The target is an RNA polymerase sigma-70 domain-containing protein from Bacillaceae.

Target sequence: MQSLNYEDQALWARWKEWKDPAAGDDLMRRYMPLVTYHVGRISIGLPKSVHKEDLISLGMLGLYDALEKFDPGRDLKFDTYASFRIRGAIIDGLRKEDWLPRTSREKKKK

Starting antibody Fv, numbered sequentially along each chain: VH: EVQLVQSGAEVKKPGESLRISCKGSGYTFTKYVISWVRQMPGKGLEWMGRISPKGSNTNYSPSFQGHVTLSADKSISTAYLQWSSLKASDTAIYYCARQLQPYDDVLGSWGQGTLVTVSS VL: DIQMTQSPSSLSASVGDRVTITCRASQSVFRYLNWYQQKPGKAPKLLIYAADNLQSGVPSRFSGRLSGTDFTLTISSLQPEDFATYYCQQILSLPDTFGQGTKVEIK

Here is the predicted structure of the unmutated complex.
């Protein structure tokens, strides 16, 4: 997908120009399947002790960061940009959490 | 060169067990997920599931969950598709396929297929 | 499950023709759609991944496009070796699902 349709352009304008929380929520909901996709692809290569819920939470932070930083006027497709940010957030979180038991959920400062 | 070589054709009766194999070569077997795809005679492609050979983690299509088992033996770079009790409706060609790159289910390399015939 | 609907189910064409095959997803798959070619008696072969990226070794007459949930595979000038069945596949959501296929035949 190279360009946004009319409805998407309006939604992105509300978010980027006005920081409209409803627009942000709508964008998060529209792109949440990317988070699920990347969690599914990463989790198949991980020990079963790594909880999917934690990966989803990390991926959602990555998606939100992508919404904050993406420029809708550039020629880069958002789903491509968001995928880099989502994967990066999950991997960074795994590095920080690899040294701690899942049950504690406490992170050791690195 | 990446190659996936599957075991030969099988003729079976309903209720019999079967395990067919897919041997990978030309790459690090444990780095790539293997998917299995069914093609019934004259029909299209159906994704059955996938396995990560490193930890034997699997995902199954709901249509095949409980009917087939995916496994791998990483010491011989081989993935397996297994039935404990074949049905006549299992008559099909079965393909194994490897990811183009680690991570996604883009099926970049395919085995030659294994014809399984199940009839009385 | 995400349904992939291909059209047409078959078509007849001559060498040199421009051929377009359509695949529609029942819900958004973003760009997570691939195209495969299958010749009789052979395994499928990857043509296009991520909607519009040409796999290595695939001729430039093949191209992919997407608009919303509609995906197209185009062969700009059909060659004798292009007579085959073509499948789309979504990989966004498990289970992966294929379209029903489009058979391209000699007119």
């Amino acid at each position: 997908m190279q360009s946004l349709n009319y409805e998407d352009q309006a939604l992105w304008a509300r978010w980027k120009e006005w920081k409209d929380p409803a627009a942000g929520d709508d964008l998060m909901r529209r792109y949440m399947p990317l988070v699920t996709y990347h969690v599914g692809r990463i989790s198949i290569g991980l020990p079963k002790s790594v909880h999917k819920e934690d990966l989803i939470s990390l991926g959602m932070l990555g998606l939100y960061d992508a919404l904050e930083k993406f420029d809708p006027g550039r020629d880069l497709k958002f789903d491509t940009y968001a995928s880099f940010r989502i994967r990066g957030a999950i991997i960074d979180g795994l590095r920080k959490e690899d040294w701690l038991p899942r049950t504690s959920r406490e992170k050791k400062k690195k | 060169e990446v190659q996936l070589v599957q075991s030969g054709a099988e003729v079976k009766k309903p209720g019999e067990s079967l395990r067919i194999s897919c041997k990978g070569s030309g790459y690090t077997f444990t780095k790539y997920v293997i998917s299995w795809v069914r093609q019934m005679p004259g029909k299209g492609l159906e994704w059955m599931g996938r396995i990560s050979p490193k930890g034997s983690n699997t995902n199954y299509s709901p249509s095949f969950q409980g009917h087939v088992t995916l496994s791998a033996d990483k010491s011989i770079s081989t993935a397996y598709l297994q039935w404990s009790s074949l049905k006549a409706s299992d008559t099909a060609i079965y393909y194994c396929a490897r990811q183009l790159q680690p991570y996604d289910d883009v099926l970049g390399s395919w085995g030659q297929g294994t014809l399984v015939t199940v009839s009385s | 499950d995400i349904q992939m609907t291909q059209s047409p189910s078959s078509l007849s064409a001559s060498v040199g023709d421009r051929v377009t095959i359509t695949c529609r997803a029942s819900q958004s798959v973003f760009r997570y759609l691939n195209w495969y070619q299958q010749k009789p008696g052979k395994a499928p072969k990857l043509l296009i991944y991520a909607a519009d990226n040409l796999q290595s070794g695939v001729p430039s007459r093949f191209s992919g496009r997407l608009s919303g949930t509609d995906f197209t595979l185009t062969i700009s000038s059909l060659q004798p070796e292009d007579f085959a069945t073509y499948y789309c596949q979504q990989i966004l959501s498990l289970p992966d699902t294929f379209g029903q296929g489009t058979k391209v035949e000699i007119k």

Every structure and binding outcome here is a computed prediction, not a measurement.

## Step 1: VL Tyr32Arg and VL Asp52Glu

The starting design was the first template. Its VL Tyr32, in CDR-L1, lay against the target's Leu34 and Tyr37 and hydrogen-bonded to Ser83, while VL Asp52, in CDR-L2, grazed the target's Lys77.

With both changes, predicted binding suffered badly. The variant could not be placed reliably on the target and was dropped. Flexible, charged arginine probably made a poor substitute for a ring on this partly hydrophobic surface, though the glutamate may have contributed.

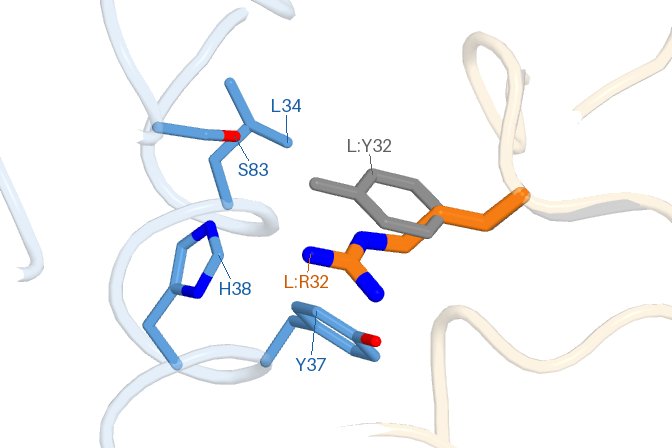
VL Tyr32Arg laid onto the template's pose, with the old side chain gray, the new one orange and the target's Leu34, Tyr37, His38 and Ser83 blue. Here and below, any dashes link polar atoms that lie close in one sampled model; the text counts only contacts that most of the models share.

## Step 2: VH Asp105Pro and VL Asp96Gly

VH Asp105 in CDR-H3 and VL Asp96 in CDR-L3 both formed salt bridges with the target's Arg41.

The prediction for this pair was sharply reduced binding, so the template stayed. No trustworthy complex emerged. Removing both carboxylates likely left Arg41 without a countercharge, close to the positive VH Arg50.

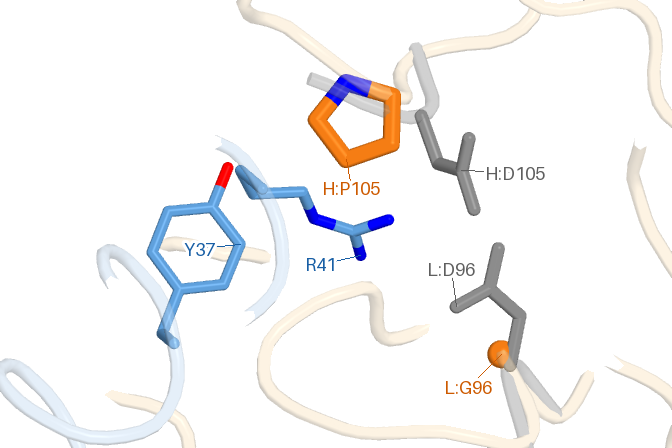
VH Asp105Pro and VL Asp96Gly laid onto the template's pose, with the target's Tyr37 and Arg41.

## Step 3: VH Gly55Ala and VL Asn53Lys

Neither VH Gly55 in CDR-H2 nor VL Asn53 in CDR-L2 had a steady contact with the target.

Carrying these changes, the modelled complex appeared more stable, and the variant became the template. VH Ala55 rested on the target's Gly45, while VL Lys53 found no lasting partner. A methyl group suits the space beside a glycine, but the changes were not tested separately.

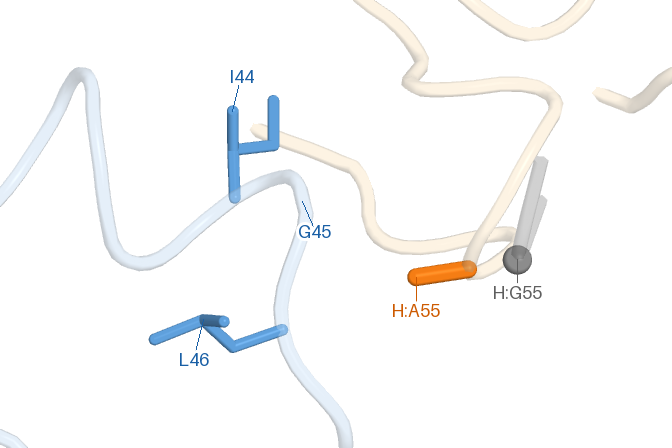
VH Gly55Ala with the target's Ile44, Gly45 and Leu46.

## Step 4: VH Tyr103Gly and VL Asp96Leu

VH Tyr103, in CDR-H3, nestled against the target's Arg41, Ile42 and Arg87. VL Asp96 still had its salt bridge to Arg41.

The predicted hold on the target was looser, and the changes were discarded. VH Gly103 only brushed the target's Tyr37 and Arg41, VL Leu96 made no steady contact, and VH Ala55 came away from Gly45. Losing the ring's broad surface or the charge pair could each explain the decline.

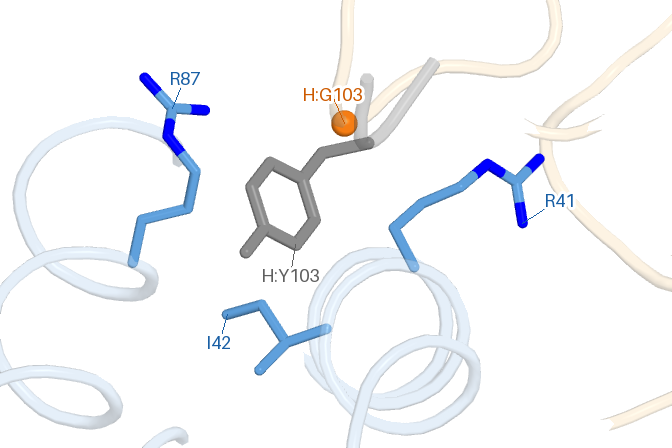
VH Tyr103Gly with the target's Arg41, Ile42 and Arg87.

## Step 5: VH Gln101Asn and VL Arg31Ser

VH Gln101, in CDR-H3, had no steady target contact. VL Arg31, in CDR-L1, lay against the target's Asp79 and hydrogen-bonded to it through the backbone, but also sat near the like charge of Lys77.

Together, the changes reinforced the predicted interaction and were carried forward. VL Ser31 kept the backbone bond, added a side-chain hydrogen bond to Asp79 and settled against Lys77. VH Asn101 stayed out of contact, while VH Asp105 gained a backbone hydrogen bond to the target's Tyr37. Trading repulsion for a hydrogen bond plausibly helped, though an indirect effect of the asparagine is possible.

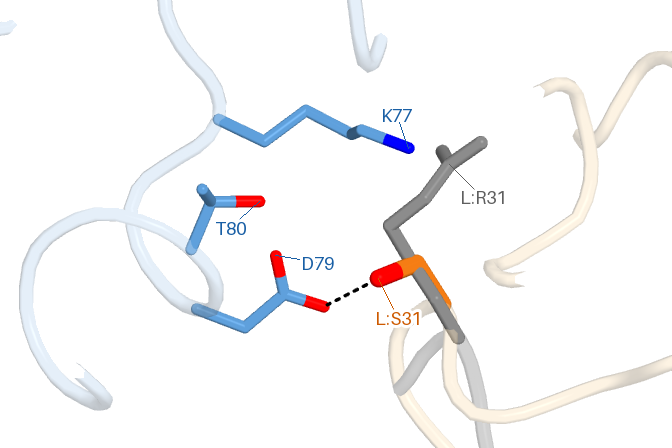
VL Arg31Ser with the target's Lys77, Asp79 and Thr80.

## Step 6: VH Asn59Ser and VL Ser31Thr

VH Asn59, in CDR-H2, skimmed the target's Ile44. VL Ser31 touched the target's Lys77 and hydrogen-bonded to Asp79.

What these changes did was cut predicted binding steeply, leaving the template in place. VH Ser59 had no stable contact, and VL Thr31 only grazed Lys77 and Asp79, without the hydrogen bonds. Threonine keeps the hydroxyl, but its extra methyl may have spoiled the approach. The VH change could share the blame.

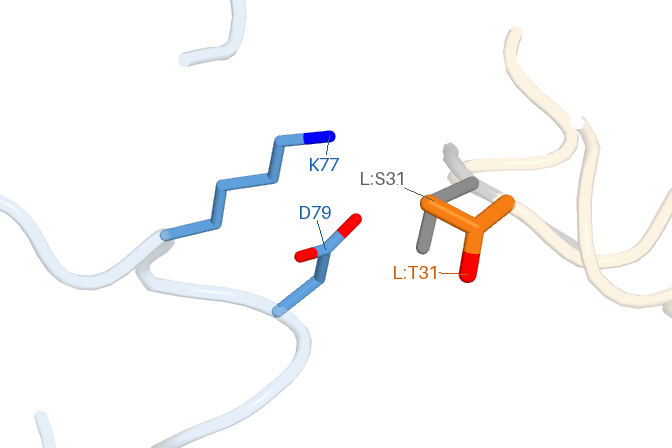
VL Ser31Thr with the target's Lys77 and Asp79.

## Step 7: VH Val33Ile and VL Ser31Ile

VH Val33, in CDR-H1, lightly touched the target's Arg41 and Ile44. VL Ser31 was again the partner of the target's Lys77 and Asp79.

Predicted binding suffered heavily, and neither change was kept. With no dependable placement, the cause is uncertain. Isoleucine at VL 31 lacks a hydroxyl and, like threonine, branches next to the backbone, which may crowd a spot that had accommodated the longer arginine.

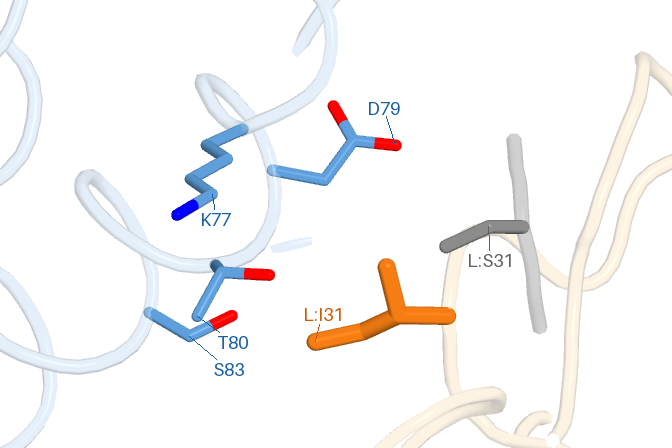
VL Ser31Ile with the target's Lys77, Asp79, Thr80 and Ser83.

## Step 8: VH Pro102Glu

VH Pro102 sat in CDR-H3 without any steady contact with the target.

The predicted call on this single change was enhanced binding, and it entered the template. VH Glu102 hydrogen-bonded to the target's Arg41 through its backbone. No salt bridge was seen, so releasing proline's constraint may have let the loop adjust, with the glutamate side chain perhaps favoring the new shape.

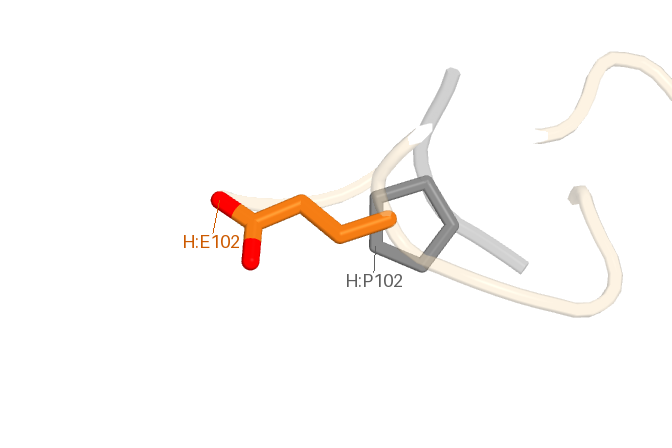
VH Pro102Glu, with no target residue close enough to be drawn.

## Step 9: VH Glu102Asp and VL Leu92Ile

VH Glu102 had its backbone bond to the target's Arg41, and VL Leu92, in CDR-L3, leaned on the target's Pro33.

With this pair, the modelled complex appeared less stable than the template, which was retained. VL Ile92 reached the target's Pro33, Leu34 and Tyr37, but VH Asp102 lost its hold on Arg41. The wider hydrophobic contact may not have repaid that loss. Aspartate is also acidic and free of proline's ring, so those traits alone apparently did not secure the bond.

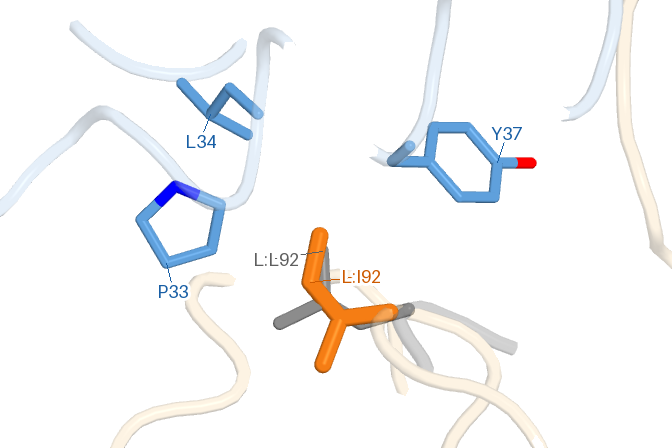
VL Leu92Ile with the target's Pro33, Leu34 and Tyr37.

## Step 10: VL Ser31Pro and VL Leu92Tyr

VL Ser31 bonded to the target's Asp79 through both backbone and side chain, and VL Leu92 touched the target's Pro33.

The expected grip became much looser, and the variant was set aside. Its position on the target was unresolved. Proline has neither a hydroxyl nor a backbone NH to offer Asp79, and tyrosine may have been too bulky beside Pro33.

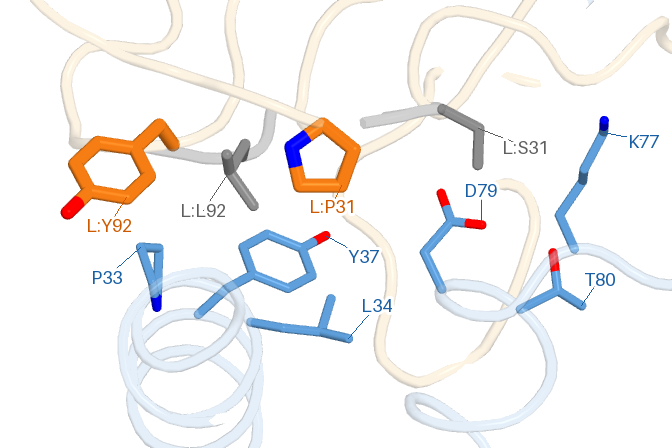
VL Leu92Tyr and VL Ser31Pro with the target's Pro33, Leu34, Tyr37, Lys77, Asp79 and Thr80.

## Step 11: VH Asn57Ile and VH Asp105Ile

VH Asn57, in CDR-H2, hydrogen-bonded to the backbone of the target's Ile44 and Leu46, and lay against Ile44 and Lys48. VH Asp105 touched the target's Arg41 and made a backbone bond to Tyr37.

These changes severely undermined the predicted interaction and were not adopted. No credible binding arrangement was found. Isoleucine's side chain can neither satisfy exposed backbone groups nor offset an arginine's charge, so both sites probably suffered.

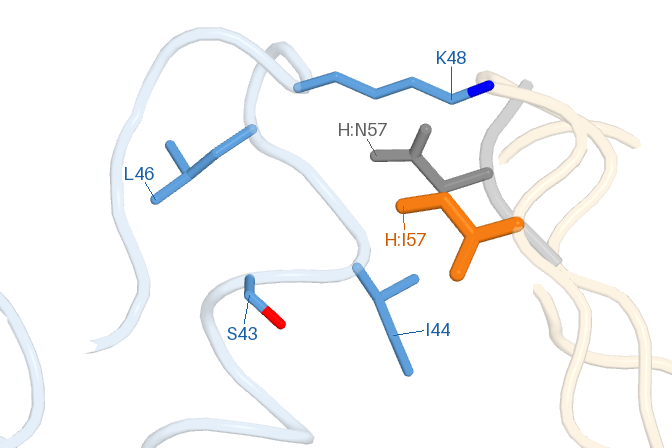
VH Asn57Ile with the target's Ser43, Ile44, Leu46 and Lys48.

## Step 12: VL Phe30Lys and VL Asp52Pro

VL Phe30, in CDR-L1, rested against the target's Tyr31, Leu34 and Asp79. By now, VL Asp52 formed a salt bridge with the target's Lys77.

In essence, the pair greatly reduced predicted binding, so the template stood. The modelled placement was too uncertain to read. Putting a charge on a largely hydrophobic patch and removing the salt bridge were both plausible causes.

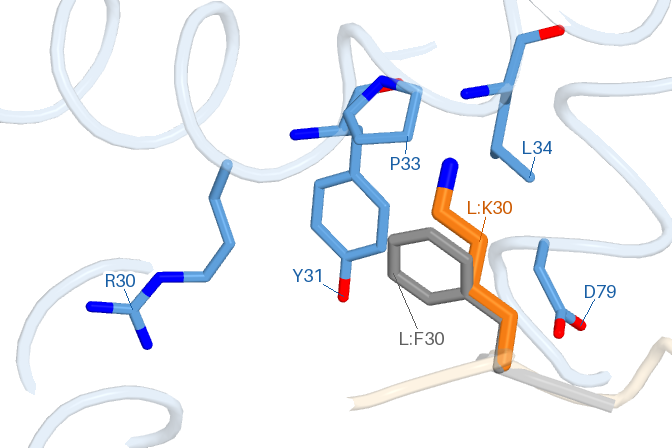
VL Phe30Lys laid onto the template's pose, with the target's Arg30, Tyr31, Pro33, Leu34 and Asp79.

## Step 13: VH Gln99Pro and VL Ser93Asp

VH Gln99, at the base of CDR-H3, hydrogen-bonded to the target's Arg41. VL Ser93, in CDR-L3, had no steady target contact.

Here predicted binding improved, and the variant became the template. VH Pro99 only skimmed Arg41 and VL Asp93 stayed out of contact, so their own contacts do not explain the gain. Elsewhere, VH Val33 settled onto the target's Ile44 and VH Asp105 gained a side-chain hydrogen bond to Tyr37. Proline may have steadied the loop, or the added negative charge may have suited this basic surface.

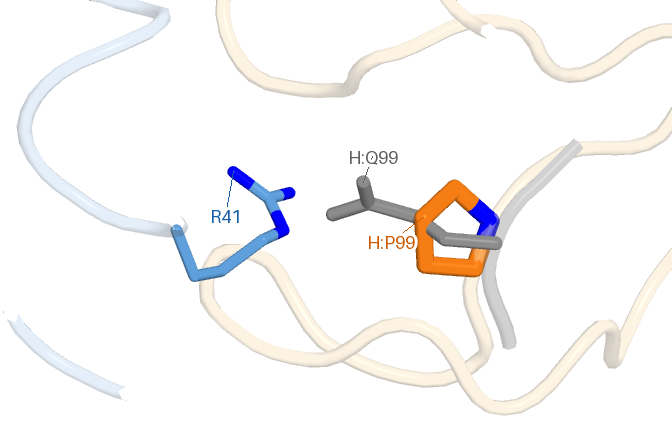
VH Gln99Pro with the target's Arg41.

## Step 14: VL Asp52His

VL Asp52 was paired with the target's Lys77 in a salt bridge.

The predicted verdict was much weaker binding, and the aspartate stayed. VL His52 merely brushed the target's Met1. The target's Arg41 also switched partners, leaving VH Val33, Glu102 and Asp104 for VH Arg50, VL Ile91 and VL Asp96. Because this change came alone, it suggests that the salt bridge helped position the wider interface.

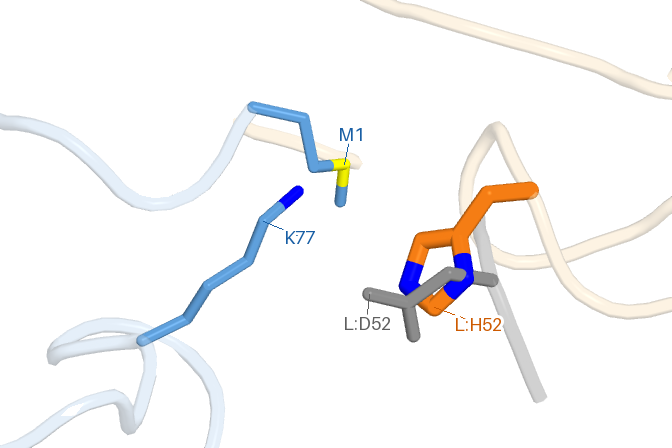
VL Asp52His with the target's Met1 and Lys77.

## Step 15: VH Asn57Ser and VL Tyr32Ile

VH Asn57 bonded to the backbone of the target's Ile44 and Leu46. VL Tyr32 covered the target's Leu34 and Tyr37 while hydrogen-bonding to His38 and Ser83.

Bearing both changes, the computed complex looked far less stable, and they were dropped. VH Ser57 kept only the bond to Ile44. VL Ile32 kept the hydrophobic contacts but lost the hydrogen bonds, and the target's Arg41 again slipped from VH Val33, Glu102 and Asp104. Each replacement seemed to do only part of the old residue's job.

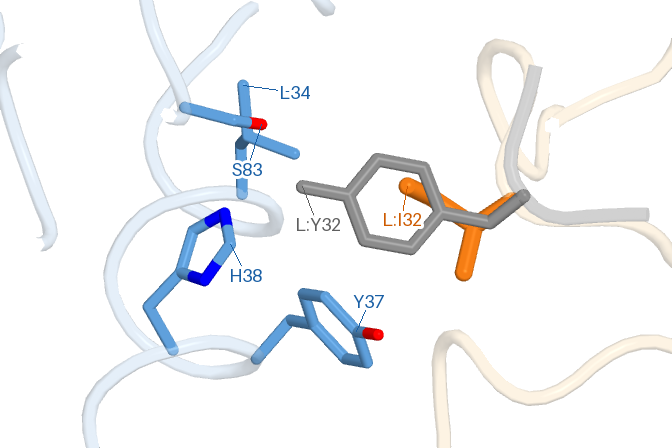
VL Tyr32Ile with the target's Leu34, Tyr37, His38 and Ser83.

## Step 16: VH Tyr103Gly and VL Asp52Arg

VH Tyr103 now lay against the target's Ile42, Arg87 and Ile91, and VL Asp52 held the target's Lys77.

The predicted hold was far looser, and the template was unchanged. The variant had no well-defined position on the target. Glycine again removed the ring, while arginine would be expected to turn the attraction to Lys77 into repulsion.

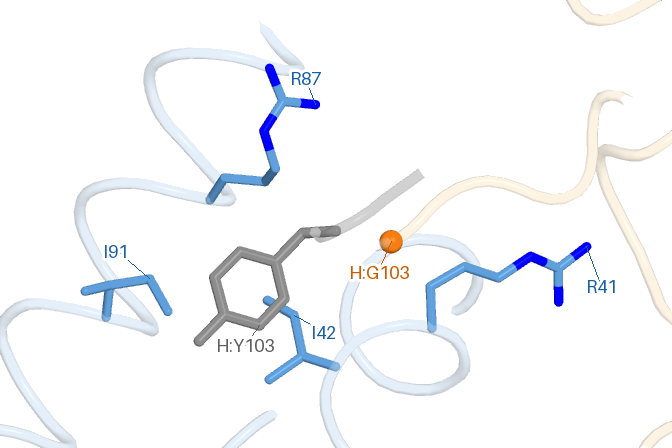
VH Tyr103Gly with the target's Arg41, Ile42, Arg87 and Ile91.

## Step 17: VH Lys54Arg and VL Tyr32Asp

VH Lys54, in CDR-H2, grazed the target's Gly45. VL Tyr32 still contacted the target's Leu34, Tyr37, His38 and Ser83.

Owing to these changes, the predicted interaction was greatly weakened, and neither was kept. No reliable complex was obtained. The VH change was conservative, so the likelier cause was aspartate, too short and polar to replace the tyrosine ring.

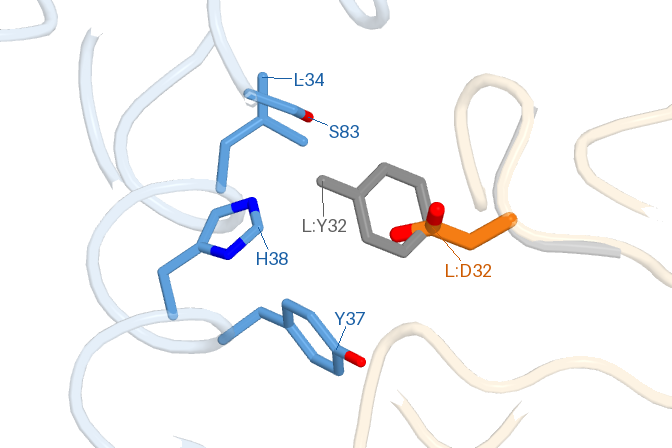
VL Tyr32Asp laid onto the template's pose, with the target's Leu34, Tyr37, His38 and Ser83.

## The resulting design

The best design came from step 13, with a confidently modelled interface and far better predicted binding than the start. It carried Gly55Ala, Gln99Pro, Gln101Asn and Pro102Glu in VH, and Arg31Ser, Asn53Lys and Ser93Asp in VL.

Final sequence: VH: EVQLVQSGAEVKKPGESLRISCKGSGYTFTKYVISWVRQMPGKGLEWMGRISPKASNTNYSPSFQGHVTLSADKSISTAYLQWSSLKASDTAIYYCARPLNEYDDVLGSWGQGTLVTVSS VL: DIQMTQSPSSLSASVGDRVTITCRASQSVFSYLNWYQQKPGKAPKLLIYAADKLQSGVPSRFSGRLSGTDFTLTISSLQPEDFATYYCQQILDLPDTFGQGTKVEIK

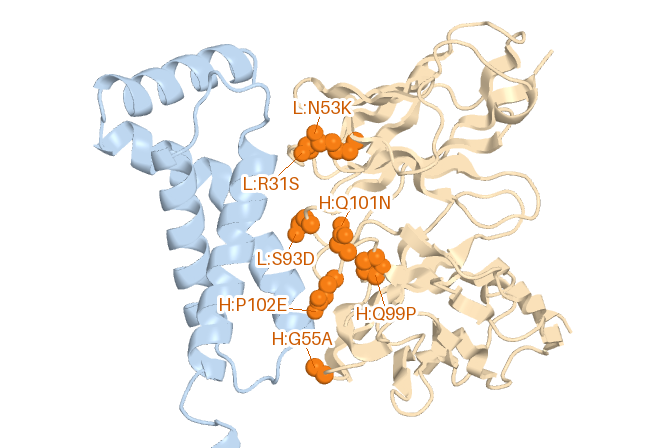
The final complex, with the target pale blue, the binder pale orange and the side chains that differ from the start as orange spheres.

## What the target wants

Around the target's Arg41, the predictions favor an acidic CDR-H3, with backbone hydrogen bonds from VH Glu102 and Asp104 and a salt bridge from VH Asp105. VH Tyr103 supplies a broad ring for the target's Ile42, Arg87 and Ile91. The target's Ile44 to Leu46 stretch suits compact side chains at VH 33 and 55 and an asparagine at VH 57 to bond with its backbone.

In VL, they favor aromatics against the target's Leu34 patch: Phe30 for packing, and Tyr32 for packing plus hydrogen bonds. The target's Asp79 suits a serine at VL 31, and its Lys77 an aspartate at VL 52.

Most changes came in pairs, so the clearest evidence is for VH Glu102 and VL Asp52. With that caveat, the predictions argue against removing the interface aromatics, stripping the acids facing the target's Arg41 and Lys77, replacing VH Asn57, or putting proline or a beta-branched residue at VL 31.